# Changing a minibinder against a DUF448 protein

The target is a DUF448 domain-containing protein from Actinomycetes.

Target sequence: MFKGAKMGAIRRCLGCRESDAVENLLRCVAKENRVVVDGKAKETGRGAWVHLNFECLSLSLTRRAWSRALKQGSQLDCSELNDLSRSPDLAKNRLNG

Starting binder: PRPLSAEERQRLFQRIVRAMRGNIDEIERELRGLLSPEAVRRIREAMERGDATEAFKIVREANEALQ

Structure prediction before any mutation:
Amino acid sequence: MFKGAKMGAIRRCLGCRESDAVENLLRCVAKENRVVVDGKAKETGRGAWVHLNFECLSLSLTRRAWSRALKQGSQLDCSELNDLSRSPDLAKNRLNG
Amino acid sequence: PRPLSAEERQRLFQRIVRAMRGNIDEIERELRGLLSPEAVRRIREAMERGDATEAFKIVREANEALQ
């Protein structure tokens, strides 16, 4: 079984910059000048990762973090992630307690 | 059945993301115990096409309907 090769893969959250297992992170890619969520983590090309919470999403949306992480020369449309970060059901931060 | 808390919804979102990368059938069975059959069908369809944001939205809408 190949789960071990995918499980335990470590990536840095674009928001908080801490490393975590990919199963705890959301992968996003650039498509048509937009940052889109790659739910299956199978889209070709460069991706970047972020924790699914308000703090990490908000930090990732500062300046041109996604454009730089995805190696795009222009500002990307981050409206999908911005809308996600504003969801009332989303936890405020990783250490919400 | 009762509405899910914010923490329970957060954990479910994480499980949905993991399921899209692996076995959708297992989480579909769990969802059938929590949400209406129509909501579960819509969530599964979104997961099959990799649309995590739509899946999260449907969970939110279905959970609100339980209130």

All structures and binding effects here are computed rather than measured, and they may be mistaken.

## 1. Does F13Y strengthen the binder's hold on the target?

Yes, it strengthens predicted binding. In the binder's first helix, F13 rests against the target's L52. Tyrosine instead lies against the target's D89 and hydrogen-bonds to it, something phenylalanine cannot do without a hydroxyl. The binder's R18 also picks up a hydrogen bond to target N24, so either bond may contribute. This mutant becomes the template, the design on which further changes are made.

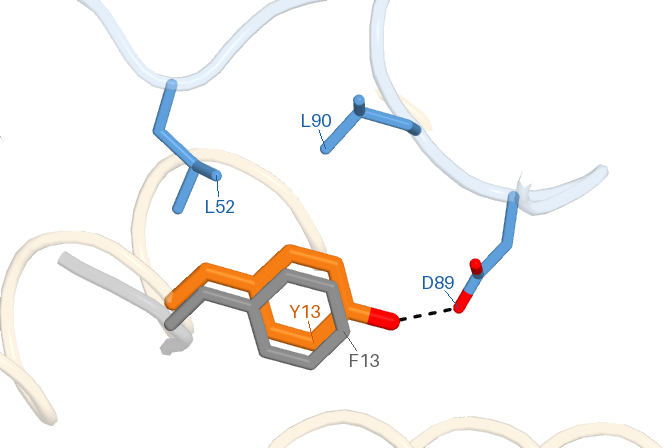
F13Y beside target L52, D89 and L90, with the old side chain gray, the new one orange and target residues blue. In every panel, a dashed line is a polar contact in that particular model; the description keeps to bonds found in a majority of the models.

## 2. In which direction does G50Y push binding?

Sharply downward, the prediction says. G50 sits in a binder loop and only grazes the target's G39 and K40. With tyrosine there, no reliable bound arrangement emerges. A large ring may not fit so near the target, or the loop may need a backbone shape that comes easily only to glycine. The template keeps G50.

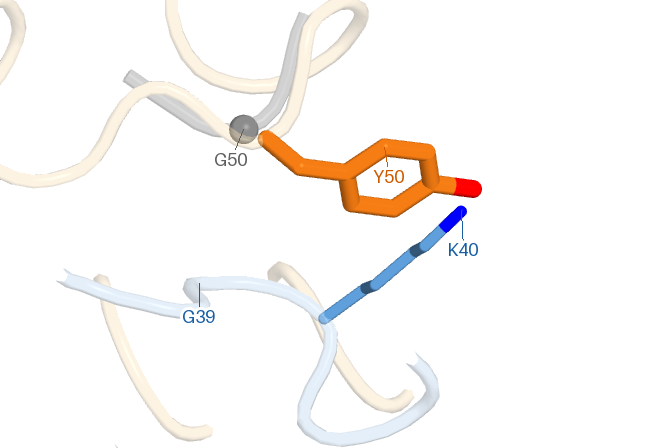
G50Y with target G39 and K40.

## 3. Hypothetically, would R21I make this binder worse or better?

Much worse, as modelled. From the first helix, R21 hydrogen-bonds to the backbone of target V22 and L25 while lying along K40 and A41. Isoleucine has no side-chain donors and retains only the A41 contact. The binder's M20 gains contact with target K40, but its Q10 loses hold of target A91 and L95. Arginine probably anchors this part of the helix, and it stays.

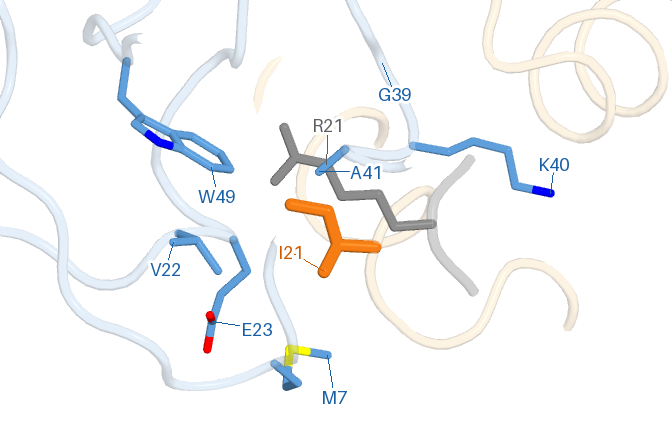
R21I among target M7, V22, E23, G39, K40, A41 and W49.

## 4. Does R18H undermine what the template already does well?

Yes, it is predicted to undermine binding. R18, also in the first helix, lies against target E23 and hydrogen-bonds to both the E23 backbone and N24. Histidine still touches E23 but makes neither bond. It is shorter and mostly uncharged, which likely suits this polar, acidic spot less well. R18 is retained.

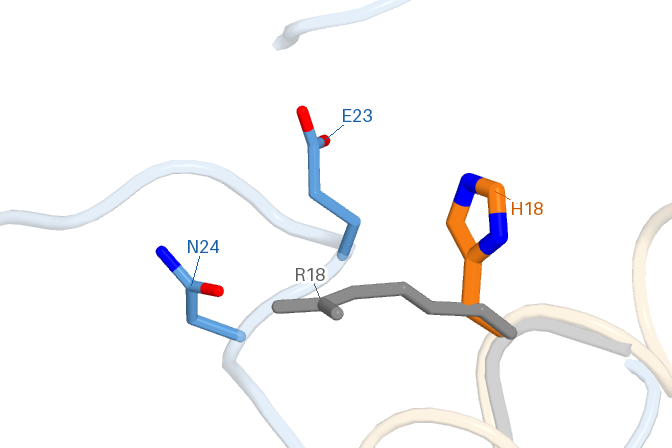
R18H next to target E23 and N24.

## 5. Does Y13L tighten the binder's grip?

Yes, the computed grip is tighter, even though the hydrogen bond to target D89 disappears. Leucine only brushes the target's L52, D89 and L90. Elsewhere, binder R9 gains a hydrogen bond to the backbone of target P88, and binder V17 settles against target L26. A smaller side chain may let the helix seat more comfortably, outweighing the lost bond. L13 goes into the template.

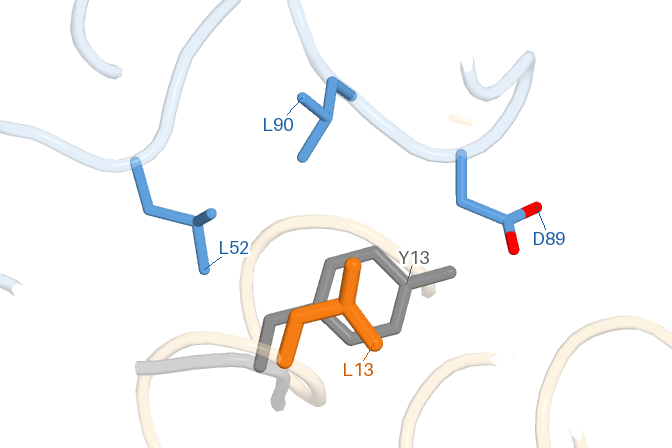
Y13L with target L52, D89 and L90.

## 6. Which way does L35F move binding?

Nowhere much; predicted binding stays put. Position 35 lies in a binder loop, and neither leucine nor phenylalanine makes lasting contact with the target from there. The extra hydrophobic surface appears to have no partner, and the template is unchanged.

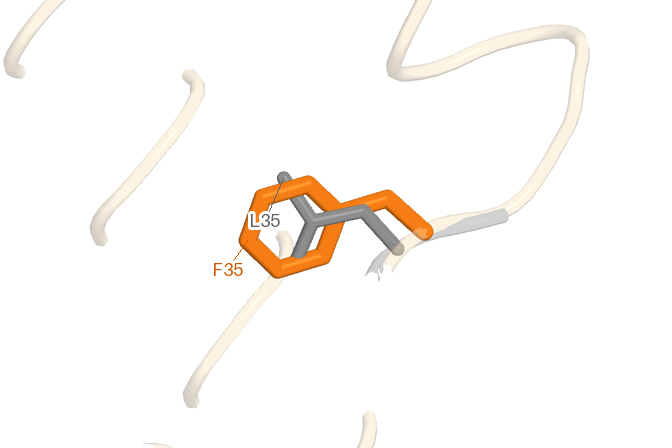
L35F, with no target residue close enough to draw.

## 7. Would R9K+L13Y+F56H make for a worse binder or a better one?

A far worse one, by prediction. In the template, R9 forms a salt bridge with target D89 and bonds to the P88 backbone, L13 lightly touches the same region, and F56 in the fourth helix rests on target L52 and L84. The mutant has no dependable placement on the target.

Lysine keeps the charge but offers fewer ways to hydrogen-bond, and histidine is a more polar partner for leucines than phenylalanine is. Tyrosine at 13 was compatible with docking earlier, which casts suspicion on the other changes or on the combination, but the blame cannot be divided. None of the three is kept.

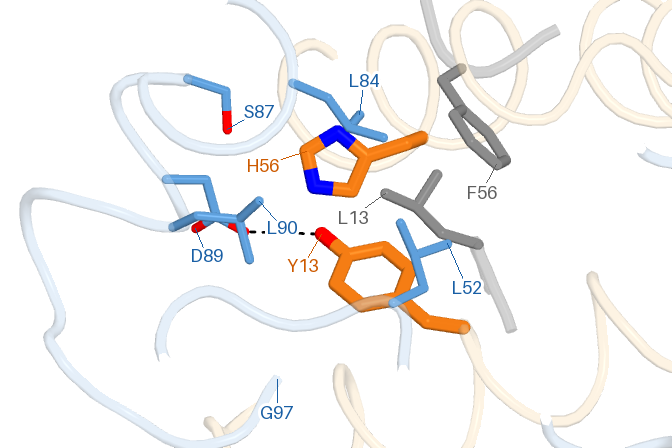
F56H and L13Y with target L52, L84, S87, D89, L90 and G97.

## 8. Does R21Y erode the template's hold?

Yes, it erodes the modelled hold severely, leaving no trustworthy complex. Tyrosine can donate a hydrogen bond, but from a single hydroxyl on a rigid ring. That seems a poor substitute for the flexible arginine, which reaches past target K40 and A41 to the backbone of V22 and L25. The template keeps R21.

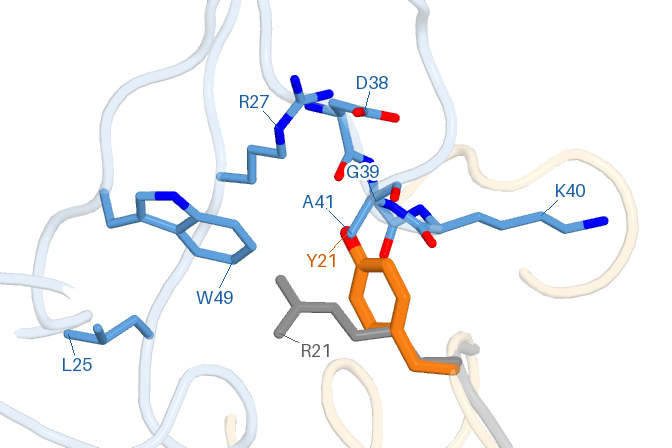
R21Y laid onto the earlier design's pose, with target L25, R27, D38, G39, K40, A41 and W49.

## 9. Does R21F strengthen binding?

No, predicted binding gets much weaker, and again the binder finds no convincing position. Phenylalanine could in principle cover the target's K40 and A41, but it has nothing to offer the backbone of V22 and L25. As with isoleucine, hydrophobic surface apparently cannot replace those hydrogen bonds, so the change is dropped.

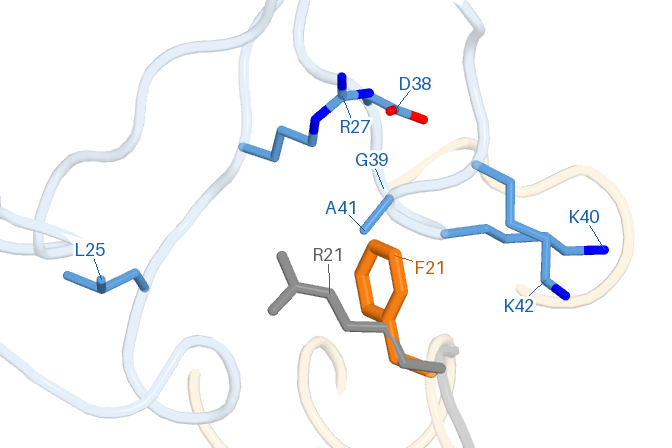
R21F laid onto the earlier design's pose, with target L25, R27, D38, G39, K40, A41 and K42.

## 10. In which direction does R9Q push binding?

Downward, in the prediction. Near the start of the first helix, R9 pairs with target D89 and hydrogen-bonds to the P88 backbone. Glutamine, shorter and neutral, makes no sustained contact. Binder F56 gains a contact with target L26, but V17 loses its own, and binder R60 leaves target P88. The missing salt bridge is a likely cause, and R9 stays.

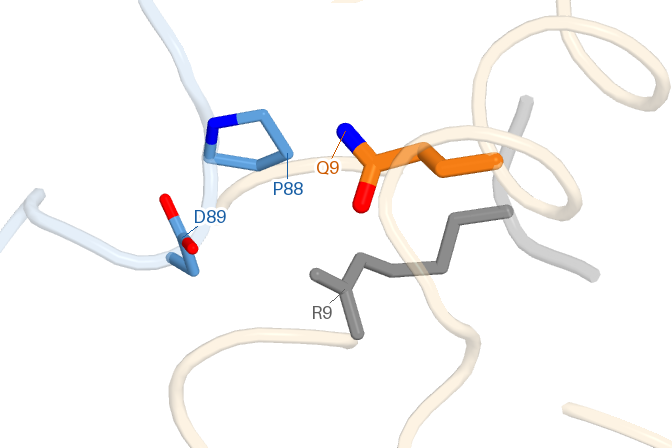
R9Q beside target P88 and D89.

## 11. Hypothetically, would T53I leave the binder worse or better?

Better, according to the prediction. T53, in the fourth helix, hydrogen-bonds to target E80. Isoleucine gives up that bond and nestles against the target's V37, E80 and L84. Binder R9 also loses its bond to the P88 backbone, and R60 its contact with D89.

Both threonine and isoleucine branch close to the backbone, but isoleucine is larger and nonpolar. Covering the valine and leucine is plausibly worth more than a hydrogen bond that water could also supply. I53 joins the template.

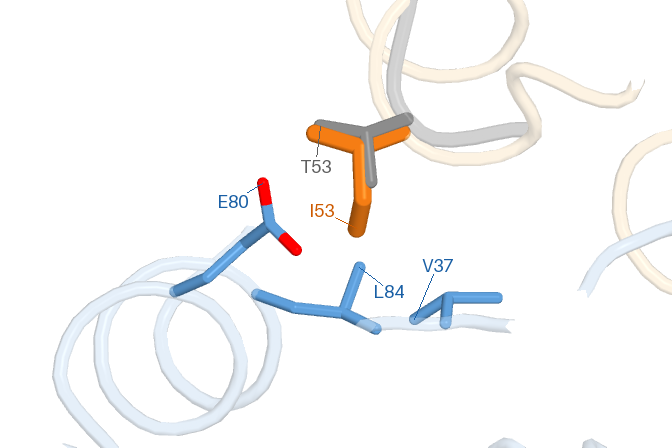
T53I with target V37, E80 and L84.

## 12. Does L35F undermine the template now that it carries I53?

Yes, this time it lowers predicted binding. The loop residue still has no steady contact with the target, before or after. Other contacts actually appear: binder E7 meets target L95, R9 regains the P88 backbone, and R60 returns to D89. These contacts do not explain the decline. L35 remains.

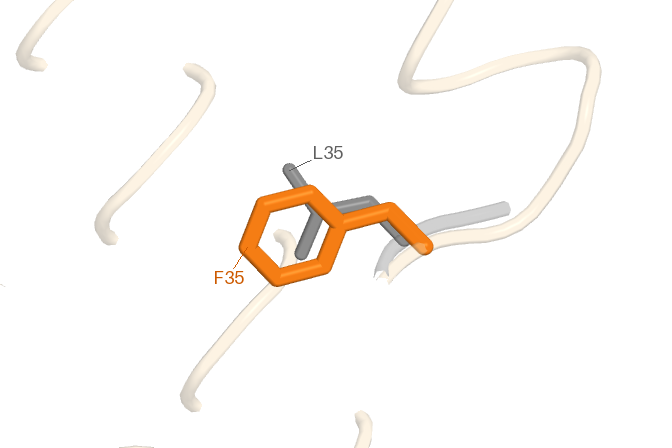
L35F in this template, with no target residue near enough to show.

## 13. Does E48L strengthen the binder's hold?

No, computed binding stays roughly where it was. E48, in the third helix, hydrogen-bonds to target K40 through its own backbone, and leucine does the same. That bond does not involve the binder's side chain, which probably explains why losing the charge matters so little. The template keeps E48.

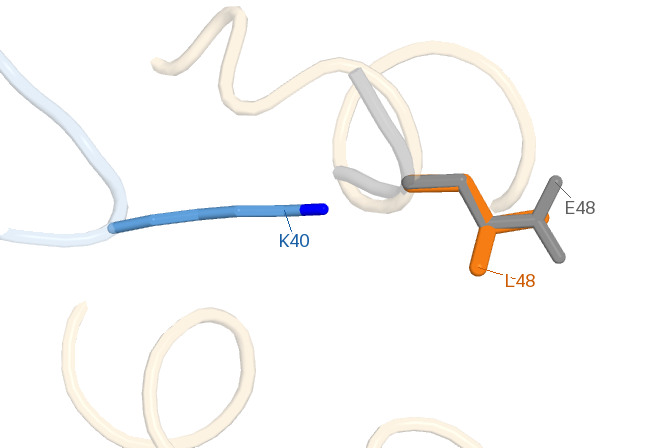
E48L next to target K40.

## 14. Which way does R21E send binding?

Steeply downward, as modelled, and the binder shifts on the target. Glutamate loses arginine's bonds to the V22 and L25 backbone and lies against target V37 instead. In the new position, binder Q14 bonds to the L25 backbone, V17 meets V37 and F56 meets D89, but R9 loses its salt bridge and Q10 leaves target L90.

Backbone carbonyls need hydrogen-bond donors, and a negatively charged acceptor would be expected to repel them. The change is discarded.

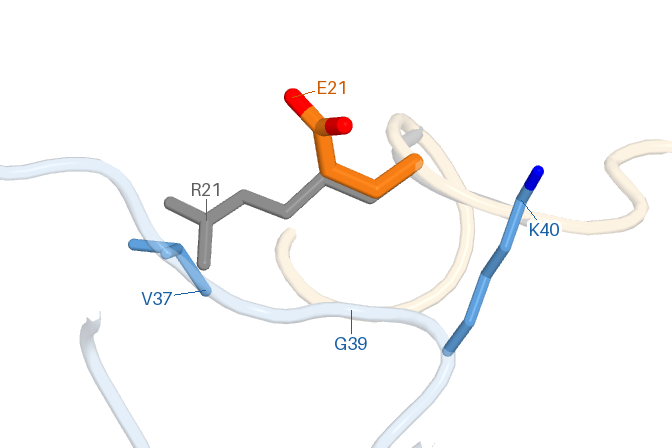
R21E with target V37, G39 and K40, the old binder laid onto the new pose.

## 15. Would Q10P+A19G+L34R make this binder worse or better?

Better, the prediction says. In the first helix, Q10 lies against target L90, A91 and L95, whereas proline sits against D89, L90 and A91. Position 19 in the same helix and position 34 in a loop have no persistent target contact in either design.

Proline's compact ring may suit this target loop, and arginine at 34 may make a more water-friendly surface. Proline and glycine both tend to destabilize helices, however, so the gain is not an obvious one. No change can be credited alone, and all three enter the template.

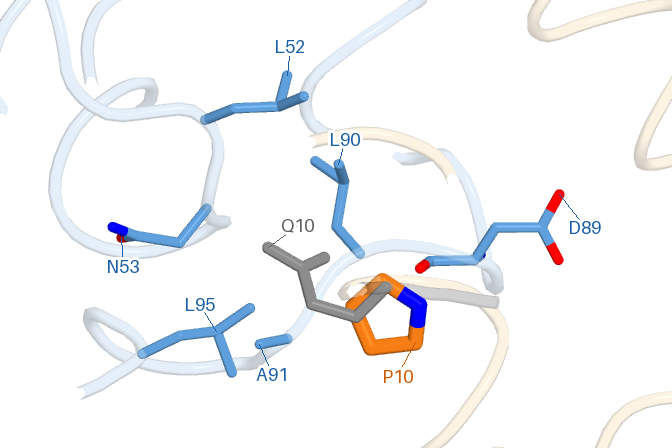
Q10P with target L52, N53, D89, L90, A91 and L95.

## 16. Does R21N undercut what the template does well?

Yes, it undercuts predicted binding heavily. In this template, R21 bonds to the backbone of target G39 as well as V22 and L25. Asparagine only skims those residues and their neighbors. Binder Q14 gains a bond to the target's N24 backbone, while R18 loses its bond to the E23 backbone. Asparagine has a donor but seems too short to deliver it, so arginine stays.

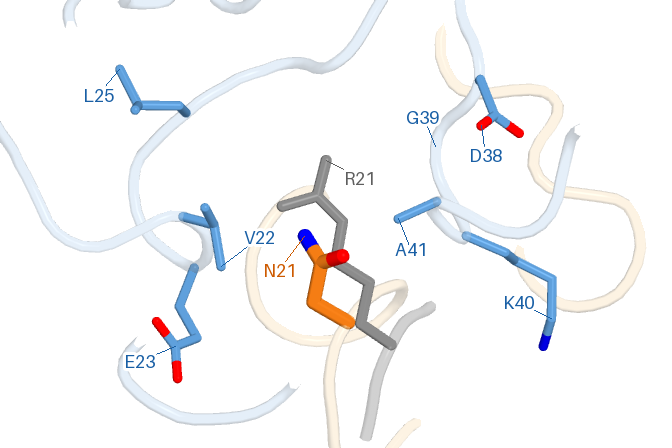
R21N among target V22, E23, L25, D38, G39, K40 and A41.

## 17. Does P10F improve the binder's grip?

No, the modelled grip is far weaker, with no reliable docking. P10 fits against the target's D89, L90 and A91. Both glutamine and proline are accommodated here, so a broad, rigid aromatic ring may simply crowd the target loop. P10 is kept.

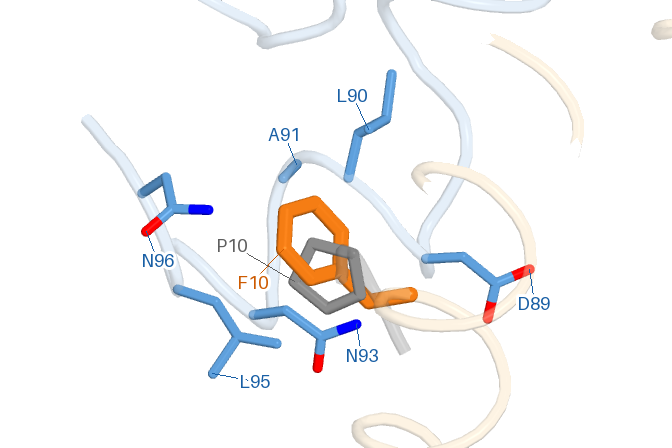
P10F with target D89, L90, A91, N93, L95 and N96.

## 18. In which direction does R49N push binding?

Neither way; predicted binding holds about level. R49, in the third helix, makes only glancing contact with target K40, as does asparagine. Binder R18 stops resting against target E23, at little apparent cost. This arginine seems peripheral to the interface, and the template stays as it is.

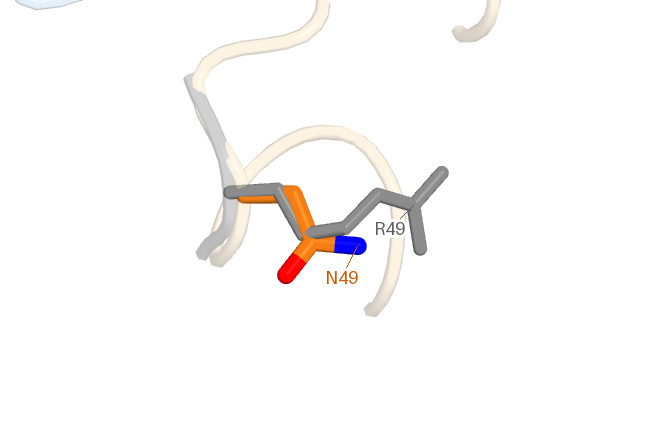
R49N, with no target residue close enough to draw.

## What this target wants from a binder

The best design is mutant 15, which carries Q10P+F13L+A19G+L34R+T53I relative to the start. It is predicted to bind far better than the starting design, with a confidently modelled interface.

Final binder: PRPLSAEERPRLLQRIVRGMRGNIDEIERELRGRLSPEAVRRIREAMERGDAIEAFKIVREANEALQ

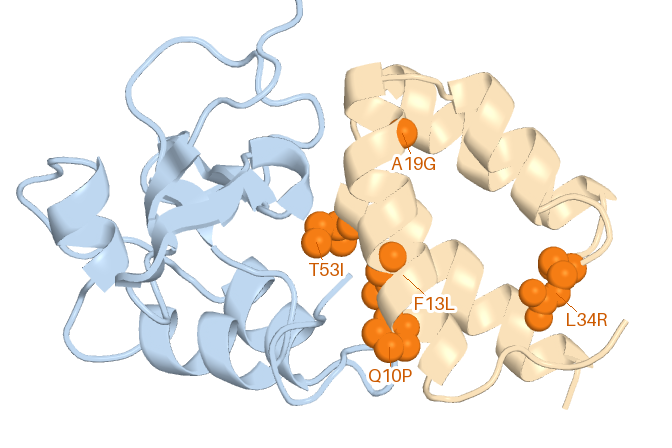
The final complex, with the target pale blue, the binder pale orange and side chains that differ from the start as orange spheres.

Above all, the predictions favor arginine at binder position 21, where a long, flexible donor reaches the backbone of target V22, L25 and G39. Isoleucine, tyrosine, phenylalanine, glutamate and asparagine all fare much worse. They also favor arginine at 9, paired with target D89, and at 18, bonded to target E23 and N24.

Alongside these polar anchors, they favor moderately sized nonpolar side chains: leucine over either aromatic tried at 13, and isoleucine over threonine at 53, against target V37 and L84. Both changes give up a hydrogen bond and still come out ahead. Binder V17, M20 and F56 add packing on target L26, G39 and the L52/L84 pair, respectively, though none was changed alone. Proline fits at 10, with the caveat that its benefit was never separated from A19G and L34R.

The predictions argue against shortening or neutralizing the anchoring arginines and against aromatic rings at 10 and 50. Phenylalanine at 35 brings no gain and can do harm, while the changes tried at 48 and 49 make little predicted difference.